Substitutions in a nanobody directed at a putative pre-16S rRNA nuclease

The target is a bacterial putative pre-16S rRNA nuclease: MQEQPRILALDVGTKTIGVAVSDPLGITAQAVETIRRQSVTQDLAQLQRLVQLYNPERFVVGYPLSMSGAPGPQAQFVETFVEHLRGLELPIDYIDERLTTKQAATALIATGMRRDKRKAVIDQQAAVLILQSYLDRRSRRQAAPDAHQEP

The starting nanobody, numbered sequentially along its chain, is: QVQLQESGGGLVQAGGSLKLSCTASGLINSILQMGWFRQIARKKREFVASIQFIGSRTNYLDSVKGRFIISRDDAKNTLYLQMNSLKPEDTAVYYCAAGLIQSTDNGAEYFDYWGQGTQVTVSS

A model of the two together, with the target as the first chain:
Amino acid sequence: MQEQPRILALDVGTKTIGVAVSDPLGITAQAVETIRRQSVTQDLAQLQRLVQLYNPERFVVGYPLSMSGAPGPQAQFVETFVEHLRGLELPIDYIDERLTTKQAATALIATGMRRDKRKAVIDQQAAVLILQSYLDRRSRRQAAPDAHQEP
Amino acid sequence: QVQLQESGGGLVQAGGSLKLSCTASGLINSILQMGWFRQIARKKREFVASIQFIGSRTNYLDSVKGRFIISRDDAKNTLYLQMNSLKPEDTAVYYCAAGLIQSTDNGAEYFDYWGQGTQVTVSS
Repeated sequence: MQEQPRILALDVGTKTIGVAVSDPLGITAQAVETIRRQSVTQDLAQLQRLVQLYNPERFVVGYPLSMSGAPGPQAQFVETFVEHLRGLELPIDYIDERLTTKQAATALIATGMRRDKRKAVIDQQAAVLILQSYLDRRSRRQAAPDAHQEP
Repeated sequence: QVQLQESGGGLVQAGGSLKLSCTASGLINSILQMGWFRQIARKKREFVASIQFIGSRTNYLDSVKGRFIISRDDAKNTLYLQMNSLKPEDTAVYYCAAGLIQSTDNGAEYFDYWGQGTQVTVSS
């Protein structure tokens, strides 16, 4: 198997930034750390350290949508942070963080995990869930890049 | 669980215009980008245009820039492609696509849902 470029996923909150990284094969998401937010400059310095460590090809950021699909109440905080994040000069992709939670719950149900444990895992590992959903989608599409996407 | 339905294709003479539509239905609340691709028989799908929902940025294939205009009507969940100054080389099946990832890349792998396609034929 050939190594893939790494991807760093961020769960940007008001007090913390959750960070996950793809494994070297680009198959699984792994937790890295939780950055306690202090200032934009200090937060970016911590992320730059992780960029130097993992040499990722891009960031993936969870985007907080409301139930209607419009930007949620935290969307402006995320967008403001992402504008500063662009200074690290890596591509930045977004994914709906609600969808990643729903997909993760479905996957955990398929493994037979109890409801109370599923909720605890989801609440504790948001960045991992964001990245895993991203990787799963990319992997499925790379398997058939030339074909019309089925019904 | 998203369904996309294209319409508006047809036969047009070179220099003419067509407007394609794509209506999205189903679980559409997590769509973060939509776009148009086209395919000439047995070739890879070619990116034509996209619109990113966060920041409302549009992207175009260089050969269609200035001639094609992508837009959307959020109230109707409809994506449009206004195609002006059409050329015979624009002849293709045009596909609407929707993605749950908003990416800086325009590759088809960042689009999760696809329509059935609508034929556009530009005669000389």

Every structure and outcome described here is a computed prediction, and none rests on a binding measurement.

1. The first mutant combines S103→R and Y110→E in CDR3 of the nanobody. S103 hydrogen-bonds to target D93, while Y110 only grazes target R58, D93, Y134 and R138. The mutant is a poorer predicted binder, so the starting sequence remains the working design. R103 and E110 form salt bridges with target D93 and R141, respectively, but R103 also approaches the like-charged target R58. The pose shifts and binder D105 loses its salt bridge with R58, which may outweigh the new charge pairs.

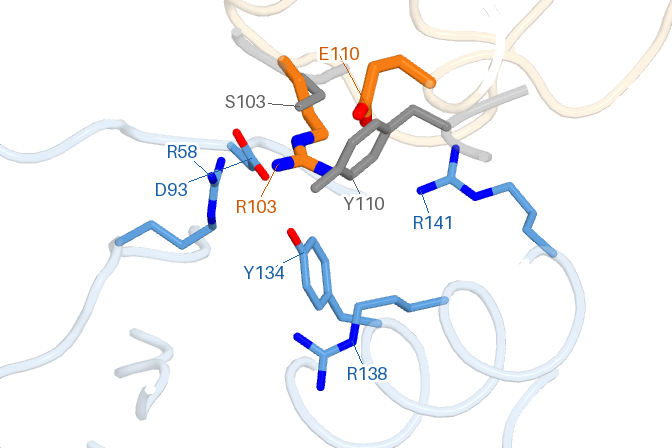
S103→R and Y110→E near target R58, D93 and R141, with old side chains gray, new ones orange and target residues blue. Only one of the repeated predictions is pictured each time, with dashes for its possible hydrogen bonds; the description keeps to bonds found in a majority of the models.

2. L100→E and S103→H replace a CDR3 leucine lying against target L99 and R137 and the serine bonded to target D93. Predicted binding is essentially unchanged, and neither is kept. E100 exchanges packing for a salt bridge with R137, while H103 preserves the bond to D93 and rests on target Y134. Position 103 apparently has room for a larger side chain that maintains this bond.

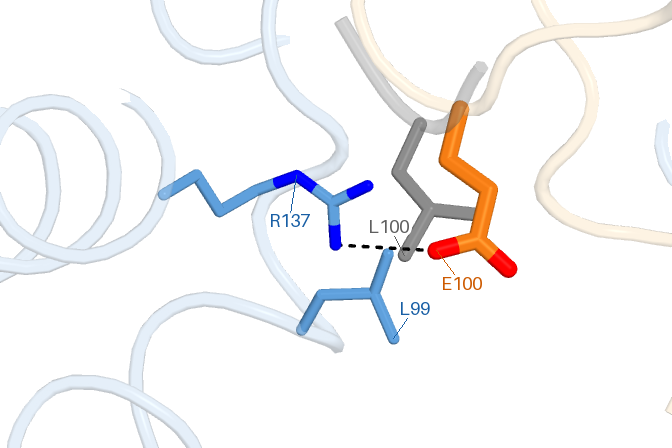
L100→E beside target L99 and R137.

3. L32→A shortens a CDR1 side chain nestled against target L65, Y94 and I95, and S103→G removes the hydroxyl that meets target D93. The result is a poorer predicted binder. A32 scarcely reaches L65, G103 only skims target I92 and D93, and the nanobody shifts position. Either the lost hydrophobic packing or the lost hydrogen bond could be responsible.

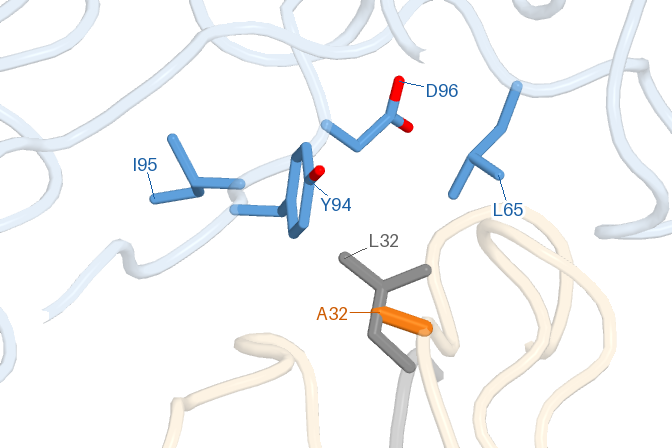
L32→A with target L65, Y94, I95 and D96.

4. In CDR3, L100→M alters the contact with target L99 and R137, and T104→I replaces a residue whose backbone hydrogen-bonds to target D93. The mutant is about as good a predicted binder as the working design, which stands. M100 still leans on R137, and I104 lightly brushes target P91 and D93. Neither original side chain seems indispensable.

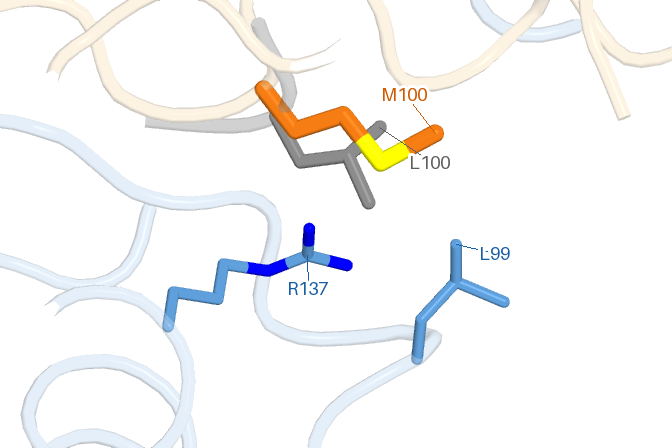
L100→M beside target L99 and R137.

5. The same pair, L100→M and T104→I, is now joined by L32→Y at the hydrophobic contact with target L65, Y94 and I95. This combination is a far poorer predicted binder. Y32 hydrogen-bonds to the backbone of target Y63 and packs against Y63, L65, I95 and D96, but binder N29 and S30 lose their bonds to target M67 and D96. Since the other two substitutions are harmless together, the comparison implicates tyrosine, whose bulk probably disturbs the seating of CDR1.

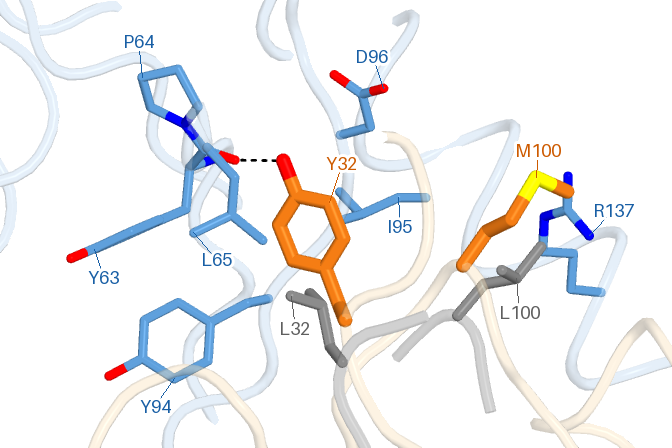
L32→Y and L100→M with target Y63, L65, Y94, I95, D96 and R137.

6. S30→E changes a CDR1 residue hydrogen-bonded to target D96 and R98, and D112→T removes a CDR3 salt bridge with target R137. The prediction hardly moves, and the working design is retained. E30 and T112 make only glancing contact with R98 and R137, respectively. New contacts from binder I101 to target R138 and from binder E109 to target S139 may compensate.

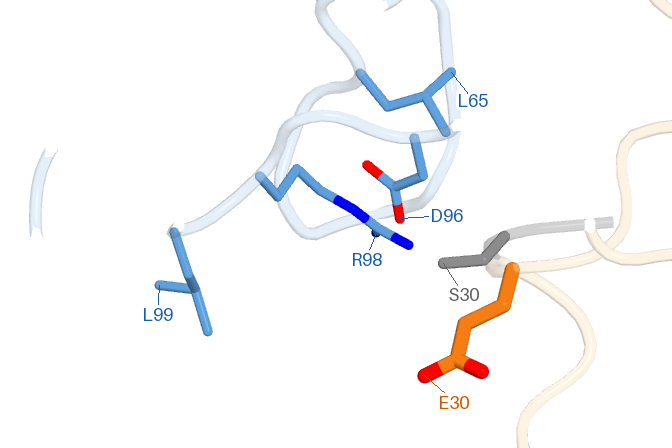
S30→E near target D96, R98 and L99.

7. T104→P is tested alone, at the CDR3 position whose backbone bonds to target D93. It yields a better predicted binder and becomes the working design. P104 gives up that bond and packs against target P91, while binder I101 gains contact with D93. Isoleucine also reaches P91 in mutants 4 and 5 without evident benefit, so proline's advantage may lie in restraining the loop in a suitable shape.

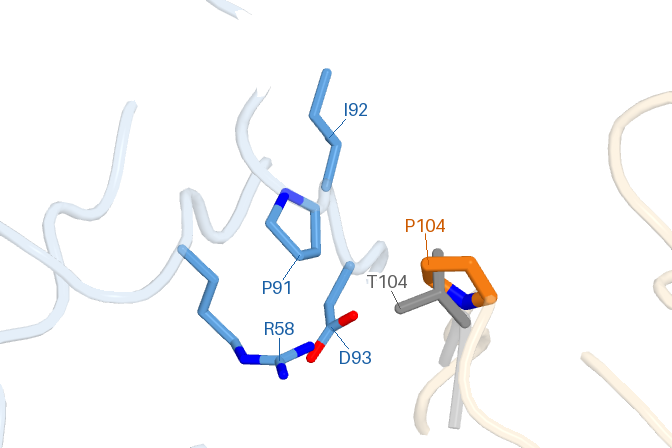
T104→P with target R58, P91, I92 and D93.

8. N29→D affects a CDR1 residue that bonds to the backbone of target M67 and lies on S68 and G69. It comes with R57→T, which removes a CDR2 charge near the like-charged target R86. The mutant is neither a better nor a poorer predicted binder, and is set aside. D29 trades the old contacts for a salt bridge and a backbone hydrogen bond with target R98, while T57 has no persistent partner. The exchange appears roughly even.

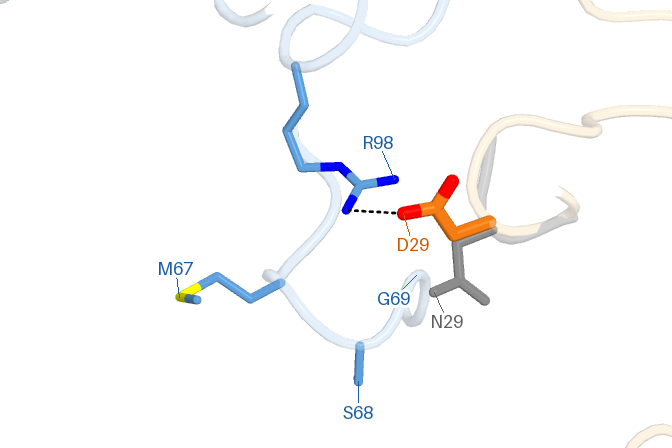
N29→D near target M67, S68, G69 and R98.

9. Three substitutions come together: S56→G in CDR2, and D105→Y and F111→Y in CDR3. S56 has no lasting target contact, D105 forms a salt bridge with target R58, and F111 grazes target R141. A poorer predicted binder results. Y105 packs against target R58 and P91, whereas G56 and Y111 engage the target no more than their predecessors. The lost charge pair is the likeliest cause, although it is not tested alone.

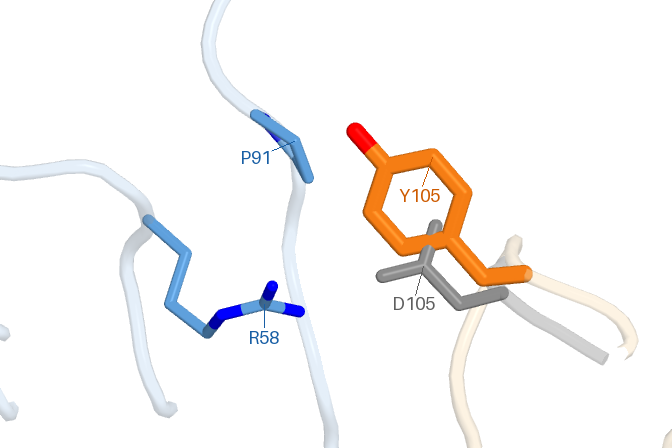
D105→Y beside target R58 and P91.

10. Q102→L, Y110→G and F111→L all fall in CDR3. Q102 lies against target Y94 and shares a backbone-to-backbone hydrogen bond with it. In the working design, Y110 bonds to target R58 and F111 just reaches target R141. The mutant is a much poorer predicted binder. It has no reliable modelled pose, so new contacts cannot be assigned. Replacing the glutamine or loosening the loop with glycine might each contribute.

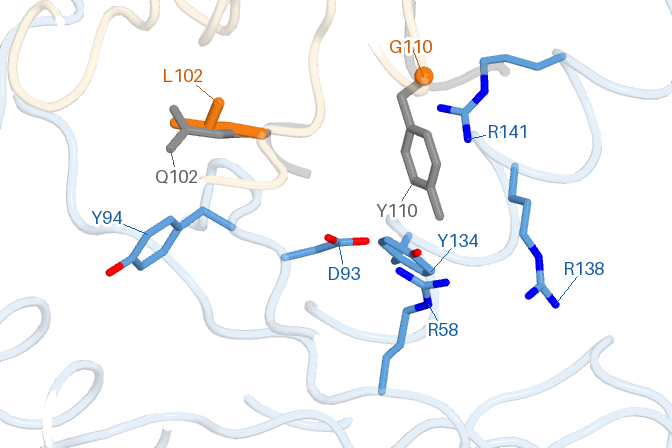
Q102→L and Y110→G with target R58, D93, Y94 and R141.

11. S103→E and D105→S change the CDR3 partners of target D93 and R58, respectively. Together they make a far poorer predicted binder, for which no placement on the target is trustworthy. Chemistry suggests a reason: glutamate would bring negative charge close to D93, while serine cannot supply the salt bridge to R58.

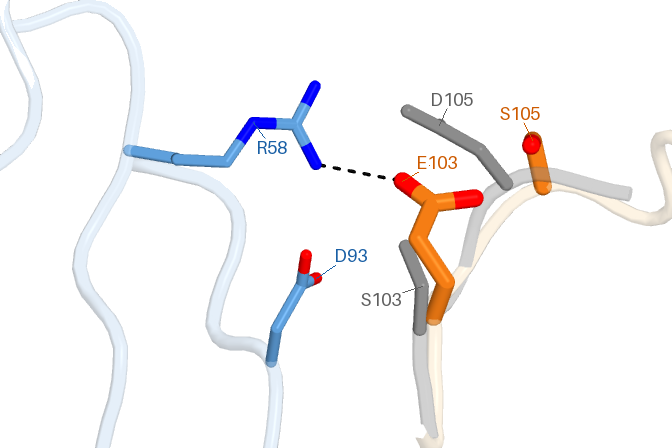
S103→E and D105→S with target R58 and D93.

12. Y113→G removes a CDR3 ring that makes no consistent target contact. The mutant is an equivalent predicted binder and is not carried forward. G113 is equally uninvolved, suggesting that this side chain contributes little to the interface.

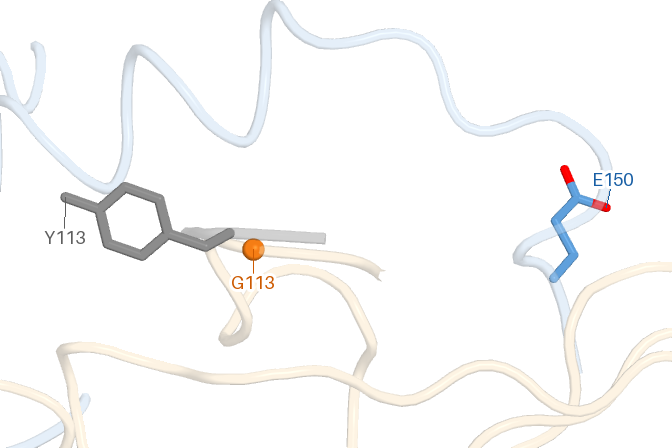
Y113→G shown with target E150.

13. S103→T and Y110→A modify the CDR3 residues hydrogen-bonded to target D93 and R58, respectively. The mutant is a better predicted binder, and both substitutions join P104 in the working design. T103 bonds to both D93 and R58, while A110 only brushes target R141. Threonine seems to take over the tyrosine's link to R58, its uncharged hydroxyl suiting neighbours of opposite charge, though the gain cannot be assigned to either substitution alone.

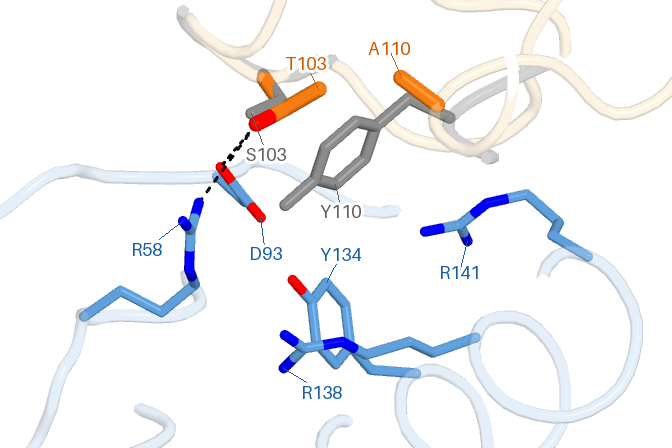
S103→T and Y110→A with target R58, D93 and R141.

14. T103→N, P104→T and E109→W alter three CDR3 contacts: the bonds to target R58 and D93, the packing on target P91, and a backbone bond to target R141. This mutant is a much poorer predicted binder. N103 hardly meets D93, although T104 bonds to R58 and D93, and W109 spreads across target Y134, R137, R138 and R141. Binder S30 also loses its hold on target D96. Giving up the favourable proline and the bonds at position 103 plausibly contributes, and the tryptophan's broad contact does not rescue the mutant.

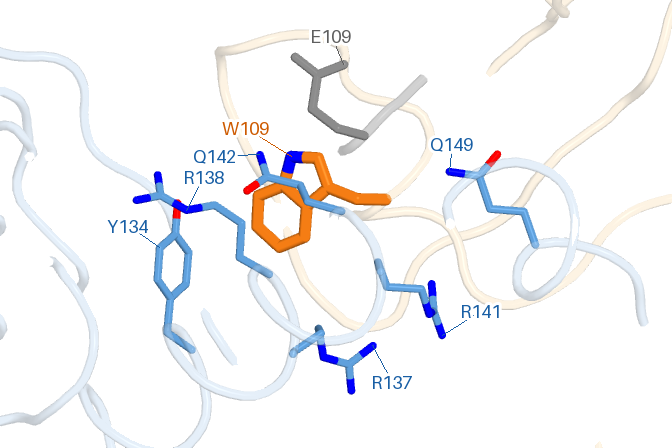
E109→W among target Y134, R137, R138 and R141.

15. N29→D and R57→T recur in the current working design. Here N29 contacts target M67, S68, G69 and R98, and R57 forms a salt bridge with target E83 while remaining near R86. Predicted binding is again about the same, and the pair is not adopted. D29 retains only a backbone bond to R98, and T57 does not engage the target. Attraction to E83 and repulsion from R86 may largely cancel, leaving the arginine dispensable.

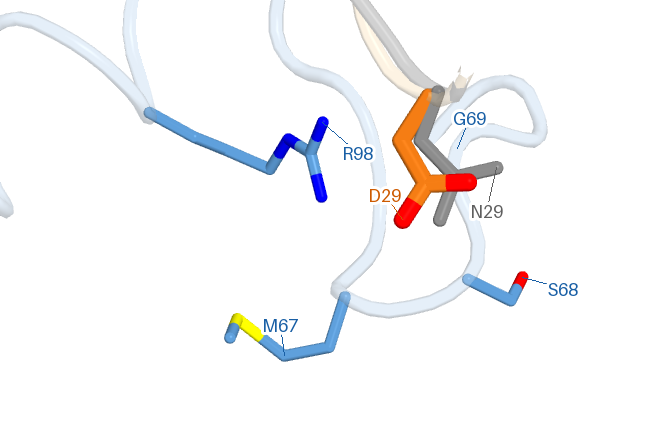
N29→D with target M67, S68, G69 and R98.

16. S30→T replaces the CDR1 serine that bonds to target D96 and R98 and packs on D96 and L99. R57→Y replaces the CDR2 arginine near target E83 and R86. The mutant proves a comparable predicted binder, leaving the working design in place. T30 has only marginal contact with R98, as does Y57 with E83. As in mutant 6, the serine's hydrogen bonds appear expendable.

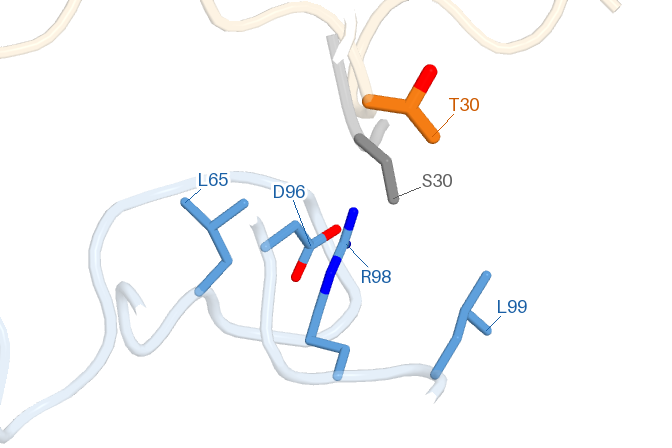
S30→T near target D96, R98 and L99.

17. F53→K in CDR2 accompanies A108→P and F111→Y in CDR3. Neither F53 nor A108 contacts the target steadily, and F111 only skims target R141. The three give a better predicted binder and all enter the working design. K53 hydrogen-bonds to the backbone of target G69, while the backbones of P108 and Y111 bond to R141. Proline may shape the loop to present these groups, but the individual contributions are unresolved, and Y111 also occurs in the poorer mutant 9.

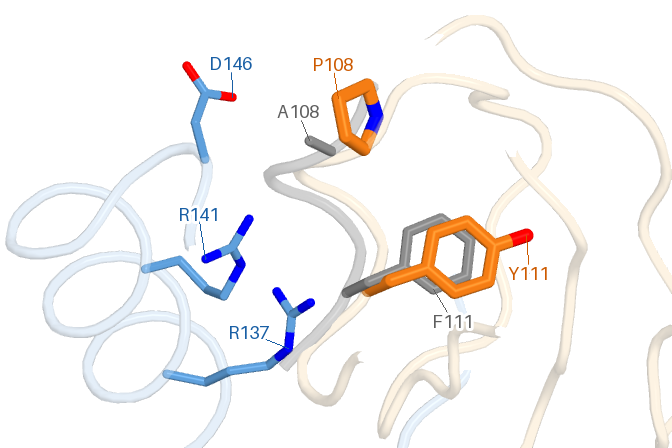
A108→P and F111→Y with target R137, R141 and D146.

18. R57→W replaces the CDR2 partner of target E83, and Q102→L the CDR3 residue paired with target Y94. The outcome is a far poorer predicted binder. W57 finds no stable contact, while L102 keeps both the backbone bond and the packing with Y94. In CDR2, K53 loses target G69, and I54 loses target E79 and Y94. Tryptophan may disturb that loop, but other replacements of R57 are tolerated and both mutants containing L102 fare badly. The contacts do not settle which substitution is responsible.

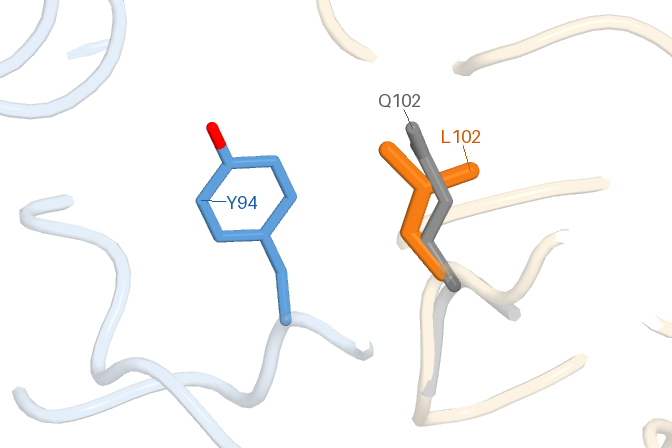
Q102→L beside target Y94.

The best design overall is mutant 17, which carries F53→K, S103→T, T104→P, A108→P, Y110→A and F111→Y. It is a far better predicted binder than the starting nanobody, and its interface is modelled with confidence.

Its sequence is: QVQLQESGGGLVQAGGSLKLSCTASGLINSILQMGWFRQIARKKREFVASIQKIGSRTNYLDSVKGRFIISRDDAKNTLYLQMNSLKPEDTAVYYCAAGLIQTPDNGPEAYDYWGQGTQVTVSS

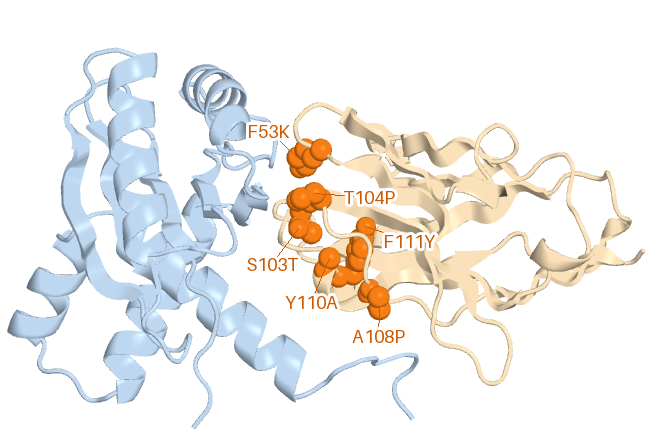
The final complex, with the target pale blue, the binder pale orange and side chains that differ from the start shown as orange spheres.

The predictions favor a binder whose CDR3 lies along the target strand containing D93 and Y94. Binder Q102 pairs with the backbone of Y94, an uncharged hydrogen-bonding residue such as threonine at 103 links D93 and R58, proline at 104 rests on P91, and aspartate at 105 balances the charge of R58. Alongside these, they favor a medium-sized hydrophobic residue, leucine, at binder position 32 against target L65, Y94 and I95. Binder I54 and I101 supply further packing, although neither is varied here. Target R137 and R141 are met largely by the backbone of binder residues 108 to 111, in a loop carrying P108 and A110, and binder K53 reaches the backbone of target G69.

Binder positions 29, 30, 100, 112 and 113 appear more permissive, as does 57 for threonine or tyrosine. The predictions argue most directly against tyrosine at 32. On the evidence of combined substitutions, they also disfavor alanine at 32, a charged residue, glycine or asparagine at 103, leucine at 102 and removal of the acid at 105. Extra salt bridges or broader aromatic contacts do not in themselves ensure a better predicted binder.